Engineer: What surface does the binder cover on this Paenibacillaceae GreA/GreB family elongation factor?

Analyst: A patch of strands, loops and short helical stretches, mixing prolines and other nonpolar side chains with charged ones. All structures here are models, and each effect on binding is computed rather than measured.

Engineer: The target is MNHSFMHQDAKSRLVDQLTYFDEEKINFLHQYLPEHNQKRRLVEKTLSDYSFFLKKLINNLNEEDLNARALIGSELELRFLEDDCSETFTIVFPHHADPGRNRISFLSPIGFQLLMTQSNQTYQLDIPSGEMSVKVEGIKFVHCDDKNENE

The starting 90-residue minibinder is DDDDSDSSSAELRKLLSKIKSGKSGLVEEIIFLLFNTFLDKEEIELLRKVVAKNKNAVDEIKEYFENNSGLSRIIKKYLDYLEKYIKKIQ

The two are predicted to dock like this:
């Protein structure tokens, strides 16, 4: 029951994301979206909005707000409305994606559309395999994007 | 003068080369595009057509995940929808 520790650890992780986007966003975009087109501008805009949200969240961090919207590092519980089955997965950076272990890049079609979604709401996702309806049943920030595995 | 298939193939090659590195096979490149890459609707349609032209692609993707981490429900959903698409254009 170390709520203070959890807030400090989560704050550090979110600051790391802000620092990464502040320092590496251009290199990141060059790697994944090198053409200067509408697609790249959409992702740039989304990352800027996300970074602005993170700054506000960090400045007044609490557990309720931390888990209010899906972040990079959030674990989401999704219910797939077509077959009424649930699955838990984590939004991560592209280099840490492992869809077989439910780690989905925030750049992927499903990850991008789920970024910043809210708990207890239904979304229509447009993914390569078709359209699917999901309900976000739960969000918990866990930060599975670990460059330093602490053993 | 119908270079439409050549134009689509060139655009797919361009897409693959933009986000490449370290991927050695078509199946691994398809997986990278499905799960690591932001694609617009036109690119998604191109990817579906590439998958449809390779009859073994769905089975190879399935084997890839079974040999590495297993099939999650999201991967099963992707594959199910891709199979439906392929059947529709047959």
């Amino acid at each position: 029951m170390n709520h203070s520790f959890m807030h400090q650890d989560a704050k550090s992780r979110l600051v790391d994301q802000l620092t990464y986007f502040d320092e590496e966003k251009i290199n990141f975009l060059h790697q994944y979206l090198p053409e200067h087109n509408q697609k790249r501008r959409l992702v740039e805009k989304t990352l800027s909005d996300y970074s602005f949200f993170l700054k506000k969240l960090i400045n007044n961090l609490n557990e309720e707000d931390l888990n209010a919207r899906a972040l990079i590092g959030s674990e989401l519980e999704l219910r797939f409305l077509e077959d009424d089955c649930s699955e838990t997965f984590t939004i991560v950076f592209p280099h840490h994606a492992d869809p077989g272990r439910n780690r989905i890049s925030f750049l992927s079609p499903i990850g991008f559309q789920l970024l910043m979604t809210q708990s207890n709401q239904t979304y229509q996702l447009d993914i390569p395999s078709g359209e699917m309806s999901v309900k976000v049943e739960g969000i918990k920030f866990v930060h599975c994007d670990d460059k330093n595995e602490n053993e | 003068d119908d270079d439409d298939s050549d134009s689509s193939s060139a655009e797919l090659r361009k897409l693959l080369s933009k986000i490449k590195s370290g991927k050695s096979g078509l199946v691994e490149e398809i997986i990278f595009l499905l799960f690591n890459t932001f694609l617009d609707k036109e690119e998604i349609e191109l990817l579906r057509k590439v998958v449809a032209k390779n009859k073994n692609a769905v089975d190879e993707i399935k084997e890839y995940f079974e040999n590495n981490s297993g099939l999650s429900r999201i991967i099963k959903k992707y594959l199910d929808y891709l199979e439906k698409y392929i059947k529709k254009i047959q």

What do Lys18Val, Ser69Trp and Tyr81Gly do together?

Analyst: Binder Lys18 has no steady contact, Ser69 meets target Gly100, and Tyr81 hydrogen-bonds to target Glu82 while resting against Ser129 and Gly130. The mutant gives a predicted loss and cannot be placed reliably. Removing the tyrosine ring may matter, but no change is isolated.

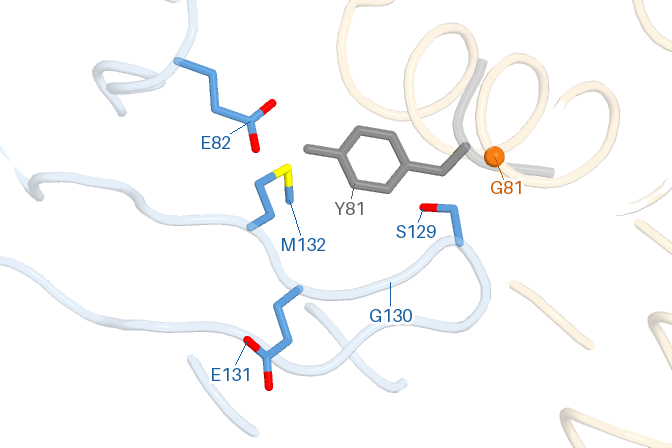
Tyr81Gly near target Glu82, Ser129 and Gly130, with the old side chain gray, the new residue orange and the target blue. Throughout, dashed lines are the polar contacts of just the one model drawn; a bond that most other predictions lack is treated as absent in the text.

Engineer: What about Glu43Leu?

Analyst: Binder Glu43, in helix 3, forms a salt bridge with target Lys39. Predicted binding is much weaker, with no dependable pose. Leucine cannot pair with lysine's charge, which suggests the bridge matters.

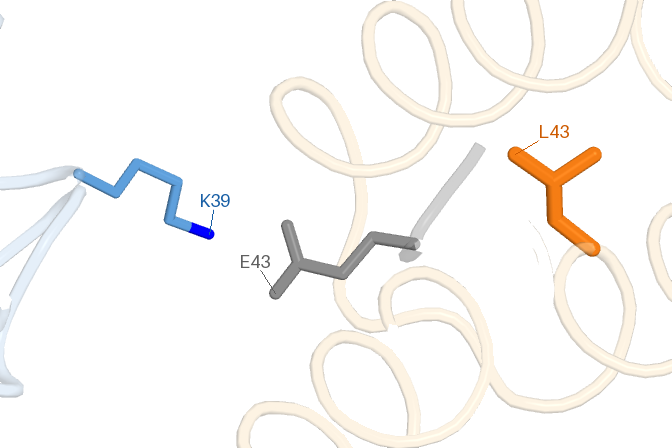
Glu43Leu beside target Lys39, overlaid on the earlier pose.

Engineer: And Ser5Asp?

Analyst: Binder Ser5 sits in the opening loop without lasting target contact. The mutant is expected to be a weaker binder, and its placement is uncertain. Contacts don't explain this, so the starting design remains the current lead.

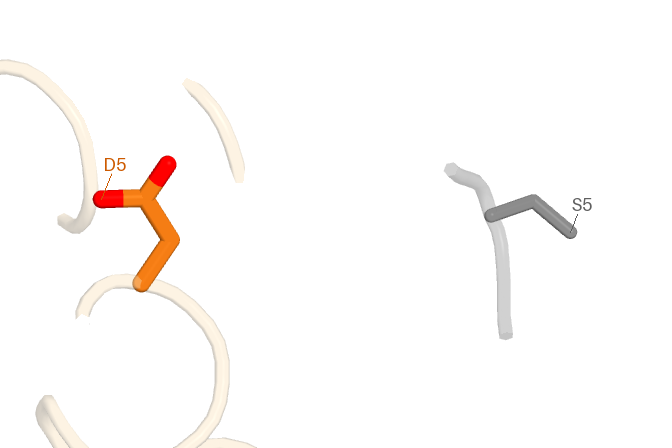
Ser5Asp overlaid on the earlier pose, with no target residue close enough to draw.

Engineer: How do Ile31Leu, Thr37Ala and Phe38Ser fare?

Analyst: Binder Ile31 has no steady contact, and Thr37 grazes target residues 107 to 109. Phe38 lies against target Lys39, Leu42, Val43 and Phe112, with backbone hydrogen bonds to Lys39 and Leu107. The result is a large predicted gain, making this the current lead.

The binder shifts. Its Leu31 reaches target Pro99, Ala37 still grazes the same stretch, and Ser38 meets target Leu33 and Leu107, keeping the Lys39 bond. Binder Ser7 and Ser8 gain backbone bonds to target Gln31 and Tyr32, though some contacts with target Pro99 and Pro128 go. A smaller loop residue may permit better seating, but the three changes share the credit.

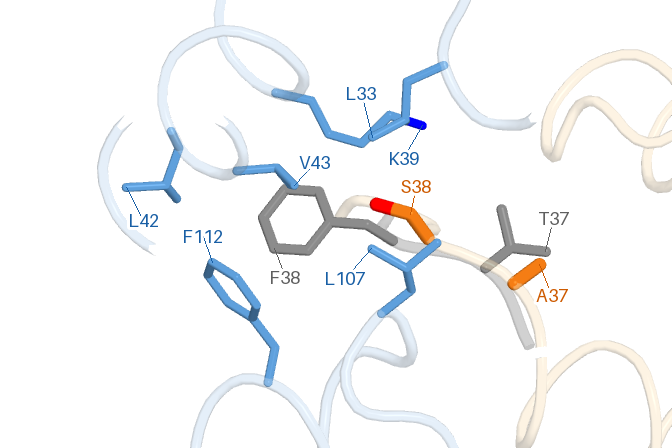
Phe38Ser and Thr37Ala near target Leu33, Lys39, Leu107 and Phe112.

Engineer: From there, what of Leu34Phe, Ile74Tyr and Tyr81Asp?

Analyst: Binder Leu34 skims target Ser108 and Pro109, Ile74 nestles against target Phe80, Phe89 and Ile110, and Tyr81 covers target Pro128 and Ser129. A large predicted loss follows, without a trustworthy pose. Tyrosine might crowd the nonpolar cluster, and aspartate offers the proline no ring.

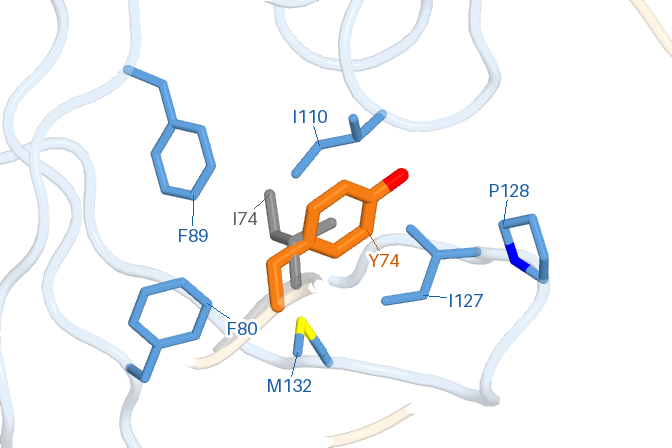
Ile74Tyr among target Phe80, Phe89 and Ile110.

Engineer: What does Asp59Gln do?

Analyst: Binder Asp59, in helix 4, has no regular target partner. Predicted binding is much weaker. Glutamine has no partner either. Binder Tyr78 gains target Pro128, but Ser7 and Ser8 lose their backbone bonds to the target. The effect seems indirect, and its cause is unclear.

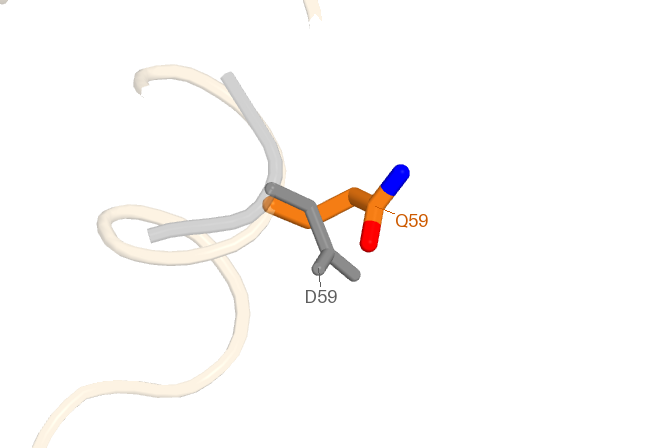
Asp59Gln with the old binder overlaid on the new pose and no target residue close enough to draw.

Engineer: And Leu39Met?

Analyst: Binder Leu39, in the loop after helix 2, only brushes target Lys39 and Pro109. The mutant is expected to be a much weaker binder and has no reliable placement. Such light contacts explain little, though leucine's branched shape may steady the loop.

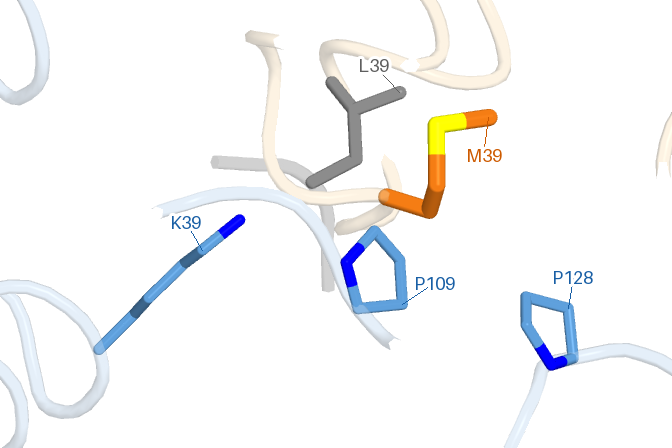
Leu39Met near target Lys39, Pro109 and Pro128.

Engineer: What happens with Leu31Glu, Phe35Leu, Leu71Asn and Tyr81Trp?

Analyst: Binder Leu31 and Phe35 share target Pro99, and Phe35 also meets target Ile104 and makes a backbone bond to Ser105. Leu71 grazes target Glu87, while Tyr81 covers target Pro128 and Ser129. They bring a large predicted loss and an unresolved pose. Adding charge and removing a ring beside Pro99 could spoil nonpolar packing, though any of the four could be responsible.

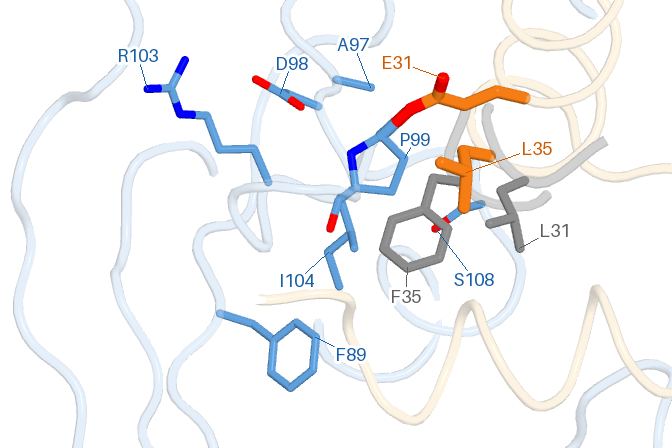
Phe35Leu and Leu31Glu near target Pro99 and Ile104.

Engineer: What about Asn36Ser?

Analyst: Binder Asn36, at the end of helix 2, touches target Pro94 and hydrogen-bonds to its backbone, while its own backbone bonds to target Ser105. Predicted binding is stronger, and this becomes the current lead. Serine keeps only the Ser105 bond, and binder Tyr78 gains target Pro128. The shorter side chain may fit more easily, outweighing a lost hydrogen bond.

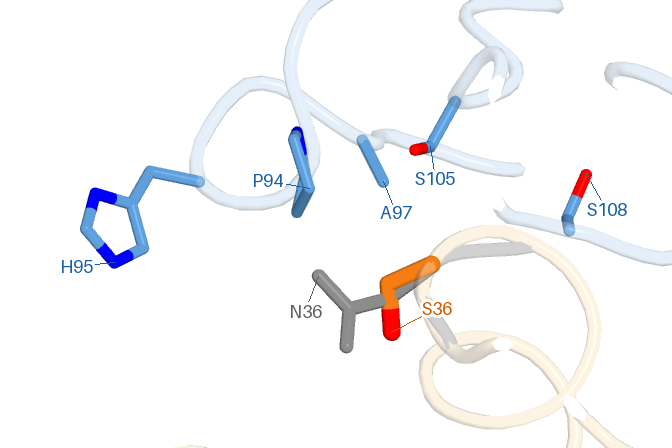
Asn36Ser near target Pro94 and Ser105.

Engineer: And Asp6Pro?

Analyst: Binder Asp6 touches and hydrogen-bonds to target Gln31. Predicted binding is essentially unchanged, so the current lead stays. Proline keeps the contact without the bond, which therefore seems dispensable.

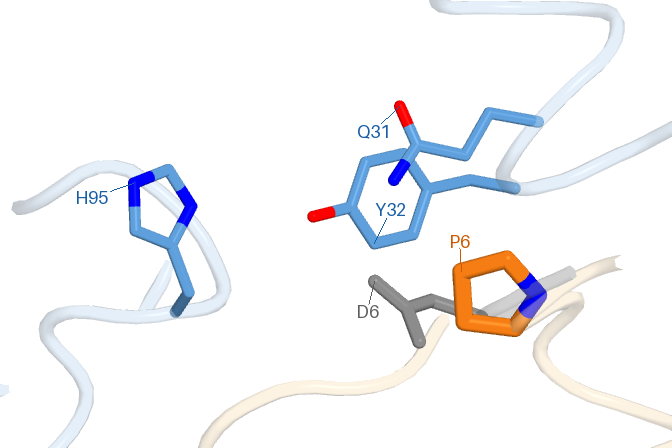
Asp6Pro beside target Gln31 and Tyr32.

Engineer: Suppose Asp6Pro comes with Glu43Asp and Lys77Ala?

Analyst: Binder Asp6 meets target Gln31, and Glu43 pairs with target Lys39. Lys77 pairs with target Glu82 and lies along Ile127 and Met132. The mutant shows a large predicted loss, with no credible pose. Proline alone is neutral, so suspicion falls on the salt bridges: aspartate may be too short, and alanine has neither charge nor reach.

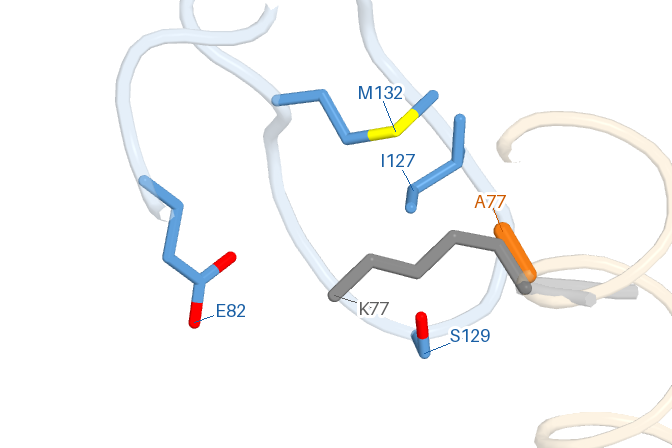
Lys77Ala near target Glu82, Ile127 and Met132.

Engineer: And Asp6Pro with Ser9Ala, Glu11Gln and Glu45Lys?

Analyst: Beyond Asp6's contact with target Gln31, binder Ser9 brushes target Glu35, while Glu11 and Glu45 have no steady partners. This mutant is expected to be a stronger binder, and all four changes enter the current lead.

Binder Pro6 now meets target Gln31 and Tyr32, and the other three make no lasting contact. Binder Leu39 settles against target Pro109, while Ser38 leaves target Leu107. Alanine may favor the helix, and less negative charge may suit the target's acidic residues, but neither idea is isolated.

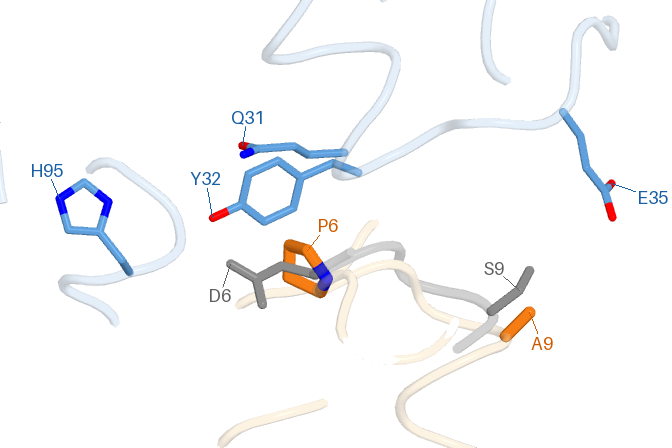
Asp6Pro and Ser9Ala near target Gln31, Tyr32 and Glu35.

Engineer: What does Ser38Val do?

Analyst: Binder Ser38 touches target Leu33 and Lys39, bonding to the latter through its backbone. Predicted binding is much weaker. Valine adds target Leu107 but loses that bond. Despite new contacts elsewhere, binder Ser36 loses target Ser105 and Leu39 loses target Pro109. As with the original phenylalanine, extra bulk may keep the loop from seating well.

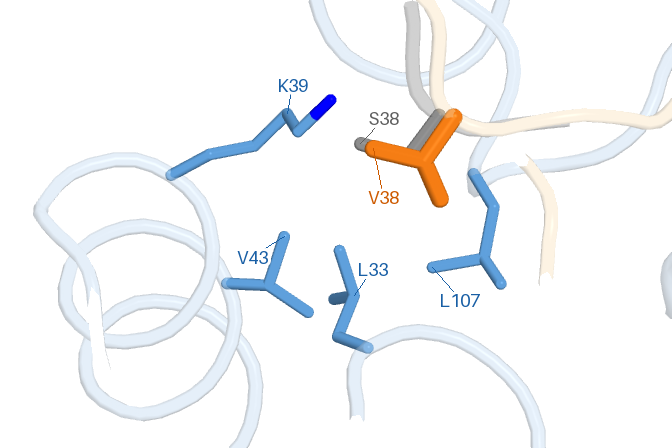
Ser38Val among target Leu33, Lys39 and Leu107.

Engineer: How about Phe32Tyr, Leu71Phe and Ile75Phe?

Analyst: Binder Phe32 rests against target Ala97, Leu71 skims target Glu87, and Ile75 meets target Pro99. Together the changes give a large predicted loss. Each larger residue keeps its partner, but binder Pro6 loses target Gln31 and Tyr32, and Ser38 no longer packs against target Lys39. Other contacts appear, so added bulk may be nudging the interface out of fit.

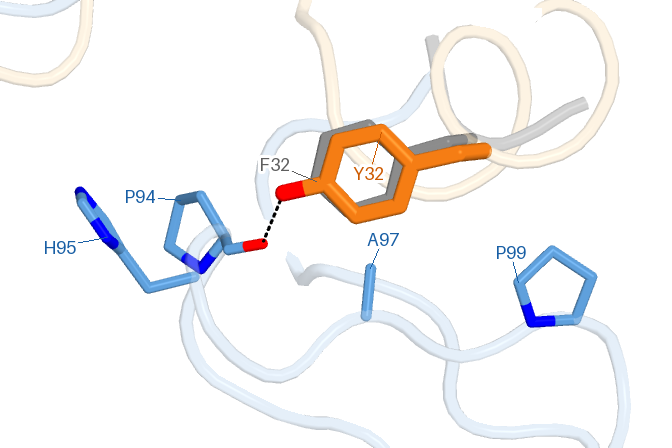
Phe32Tyr near target Pro94, Ala97 and Pro99.

Engineer: And Ser36Gly, Ile75Phe and Tyr78Arg?

Analyst: Binder Ser36 bonds through its backbone to target Ser105, Ile75 meets target Pro99, and Tyr78 lies against target Ile110 and Pro128. The mutant is expected to be a much weaker binder, its position left undefined. Glycine could loosen the helix end, and arginine puts charge against nonpolar residues.

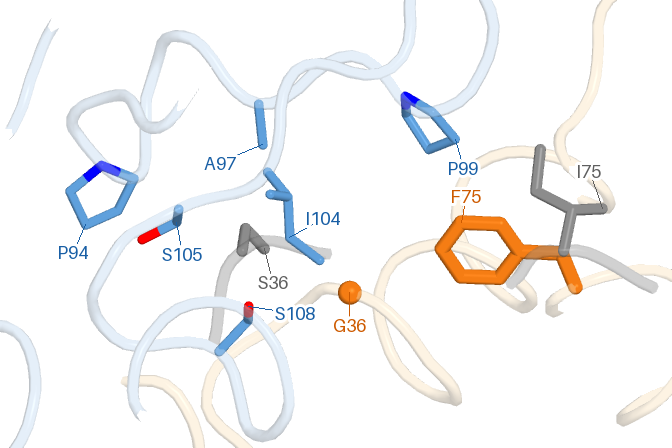
Ser36Gly and Ile75Phe near target Pro99 and Ser105, overlaid on the earlier pose.

Engineer: What comes of Leu34Thr, Ala37Arg and Arg73Thr?

Analyst: Binder Leu34 and Ala37 lightly touch the target around Ser108 and Pro109. Arg73 lies along target Phe80 and Cys85, forms a salt bridge with Asp83 and bonds through its backbone to Glu87. Predicted binding is much weaker.

The pose shifts, with Thr34 and Arg37 still making only glancing contact. Thr73 keeps target Phe80 and adds a bond to Glu87 but loses Asp83 and Cys85, while binder Pro6 and Ser7 lose contacts too. Arginine's reach and charge at 73 are plausibly missed.

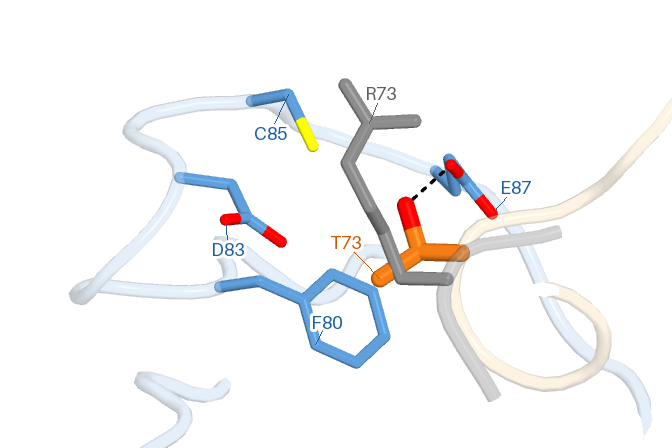
Arg73Thr near target Phe80, Asp83, Cys85 and Glu87.

Engineer: What about Ser8Thr, Ser38Thr, Leu39Tyr and Ile74Glu?

Analyst: Binder Ser8 grazes target Tyr32 and Lys39, Ser38 meets target Leu33 and Lys39, Leu39 touches target Pro109, and Ile74 sits in the target's Phe80, Phe89 and Ile110 cluster. There is a large predicted loss, and no convincing pose. Burying glutamate there is probably costly, though the bulkier loop may contribute.

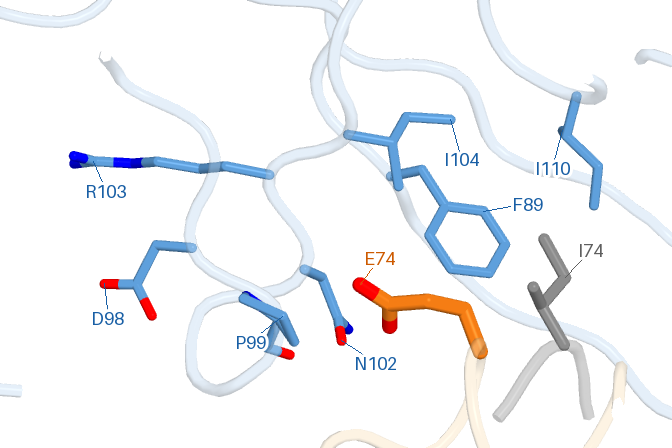
Ile74Glu near target Phe89, Ile104 and Ile110.

Engineer: And Phe35Gly, Ala37Val and Tyr78Asn?

Analyst: Binder Phe35 covers target Pro99 and Ile104, Ala37 skims target residues 107 to 109, and Tyr78 covers target Ile110 and Pro128. Predicted binding is much weaker, with placement uncertain. Removing both rings likely strips away much nonpolar packing.

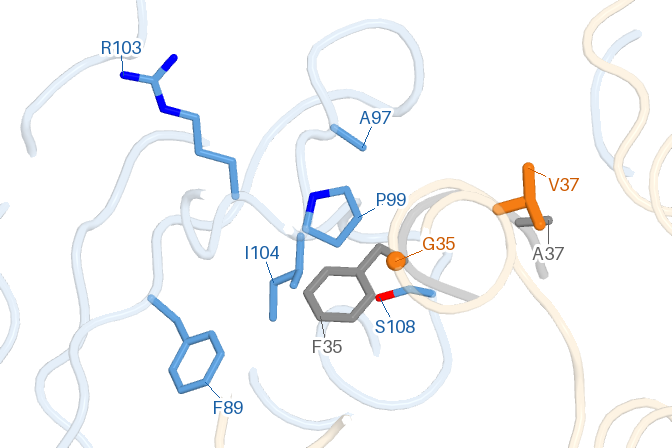
Phe35Gly and Ala37Val near target Pro99, Ile104 and Ser108.

Engineer: Which design comes out best overall?

Analyst: The one carrying Asp6Pro, Ser9Ala, Glu11Gln, Ile31Leu, Asn36Ser, Thr37Ala, Phe38Ser and Glu45Lys. It has a confidently modelled interface and is expected to be a much stronger binder than the start.

Its sequence is DDDDSPSSAAQLRKLLSKIKSGKSGLVEEILFLLFSASLDKEEIKLLRKVVAKNKNAVDEIKEYFENNSGLSRIIKKYLDYLEKYIKKIQ

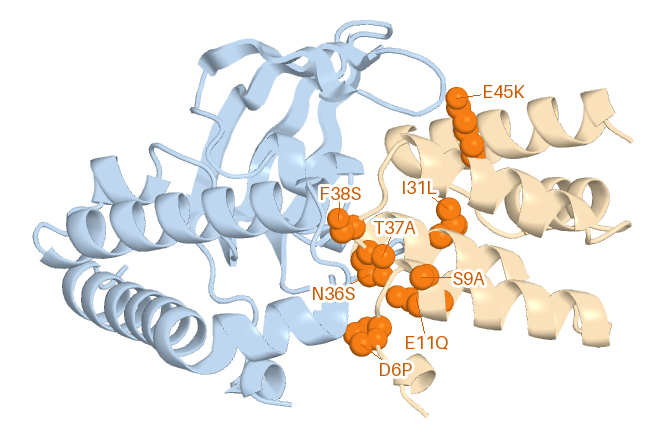
The final complex, with the target pale blue, the binder pale orange and side chains that differ from the start as orange spheres.

Engineer: So what does this target want from a binder?

Analyst: The predictions favor nonpolar cover for its prolines and aromatic cluster: binder Leu31, Phe35 and Ile75 on target Pro99, Leu39 on Pro109, Tyr78 and Tyr81 on Pro128, and Ile74 against Phe80, Phe89 and Ile110. Long charged side chains complement this, with binder Glu43, Arg73 and Lys77 pairing with target Lys39, Asp83 and Glu82. Most of that evidence comes from combined changes, while single changes support Leu39 and Glu43.

They also favor small serines at binder positions 36 and 38, whose backbones bond to target Ser105 and Lys39, and an opening loop lying along target Gln31 and Tyr32. They disfavor bulk in the loop after helix 2, charge on the nonpolar patches and broken salt bridges. Even residues without contacts, such as binder Asp59, are not automatically safe to change.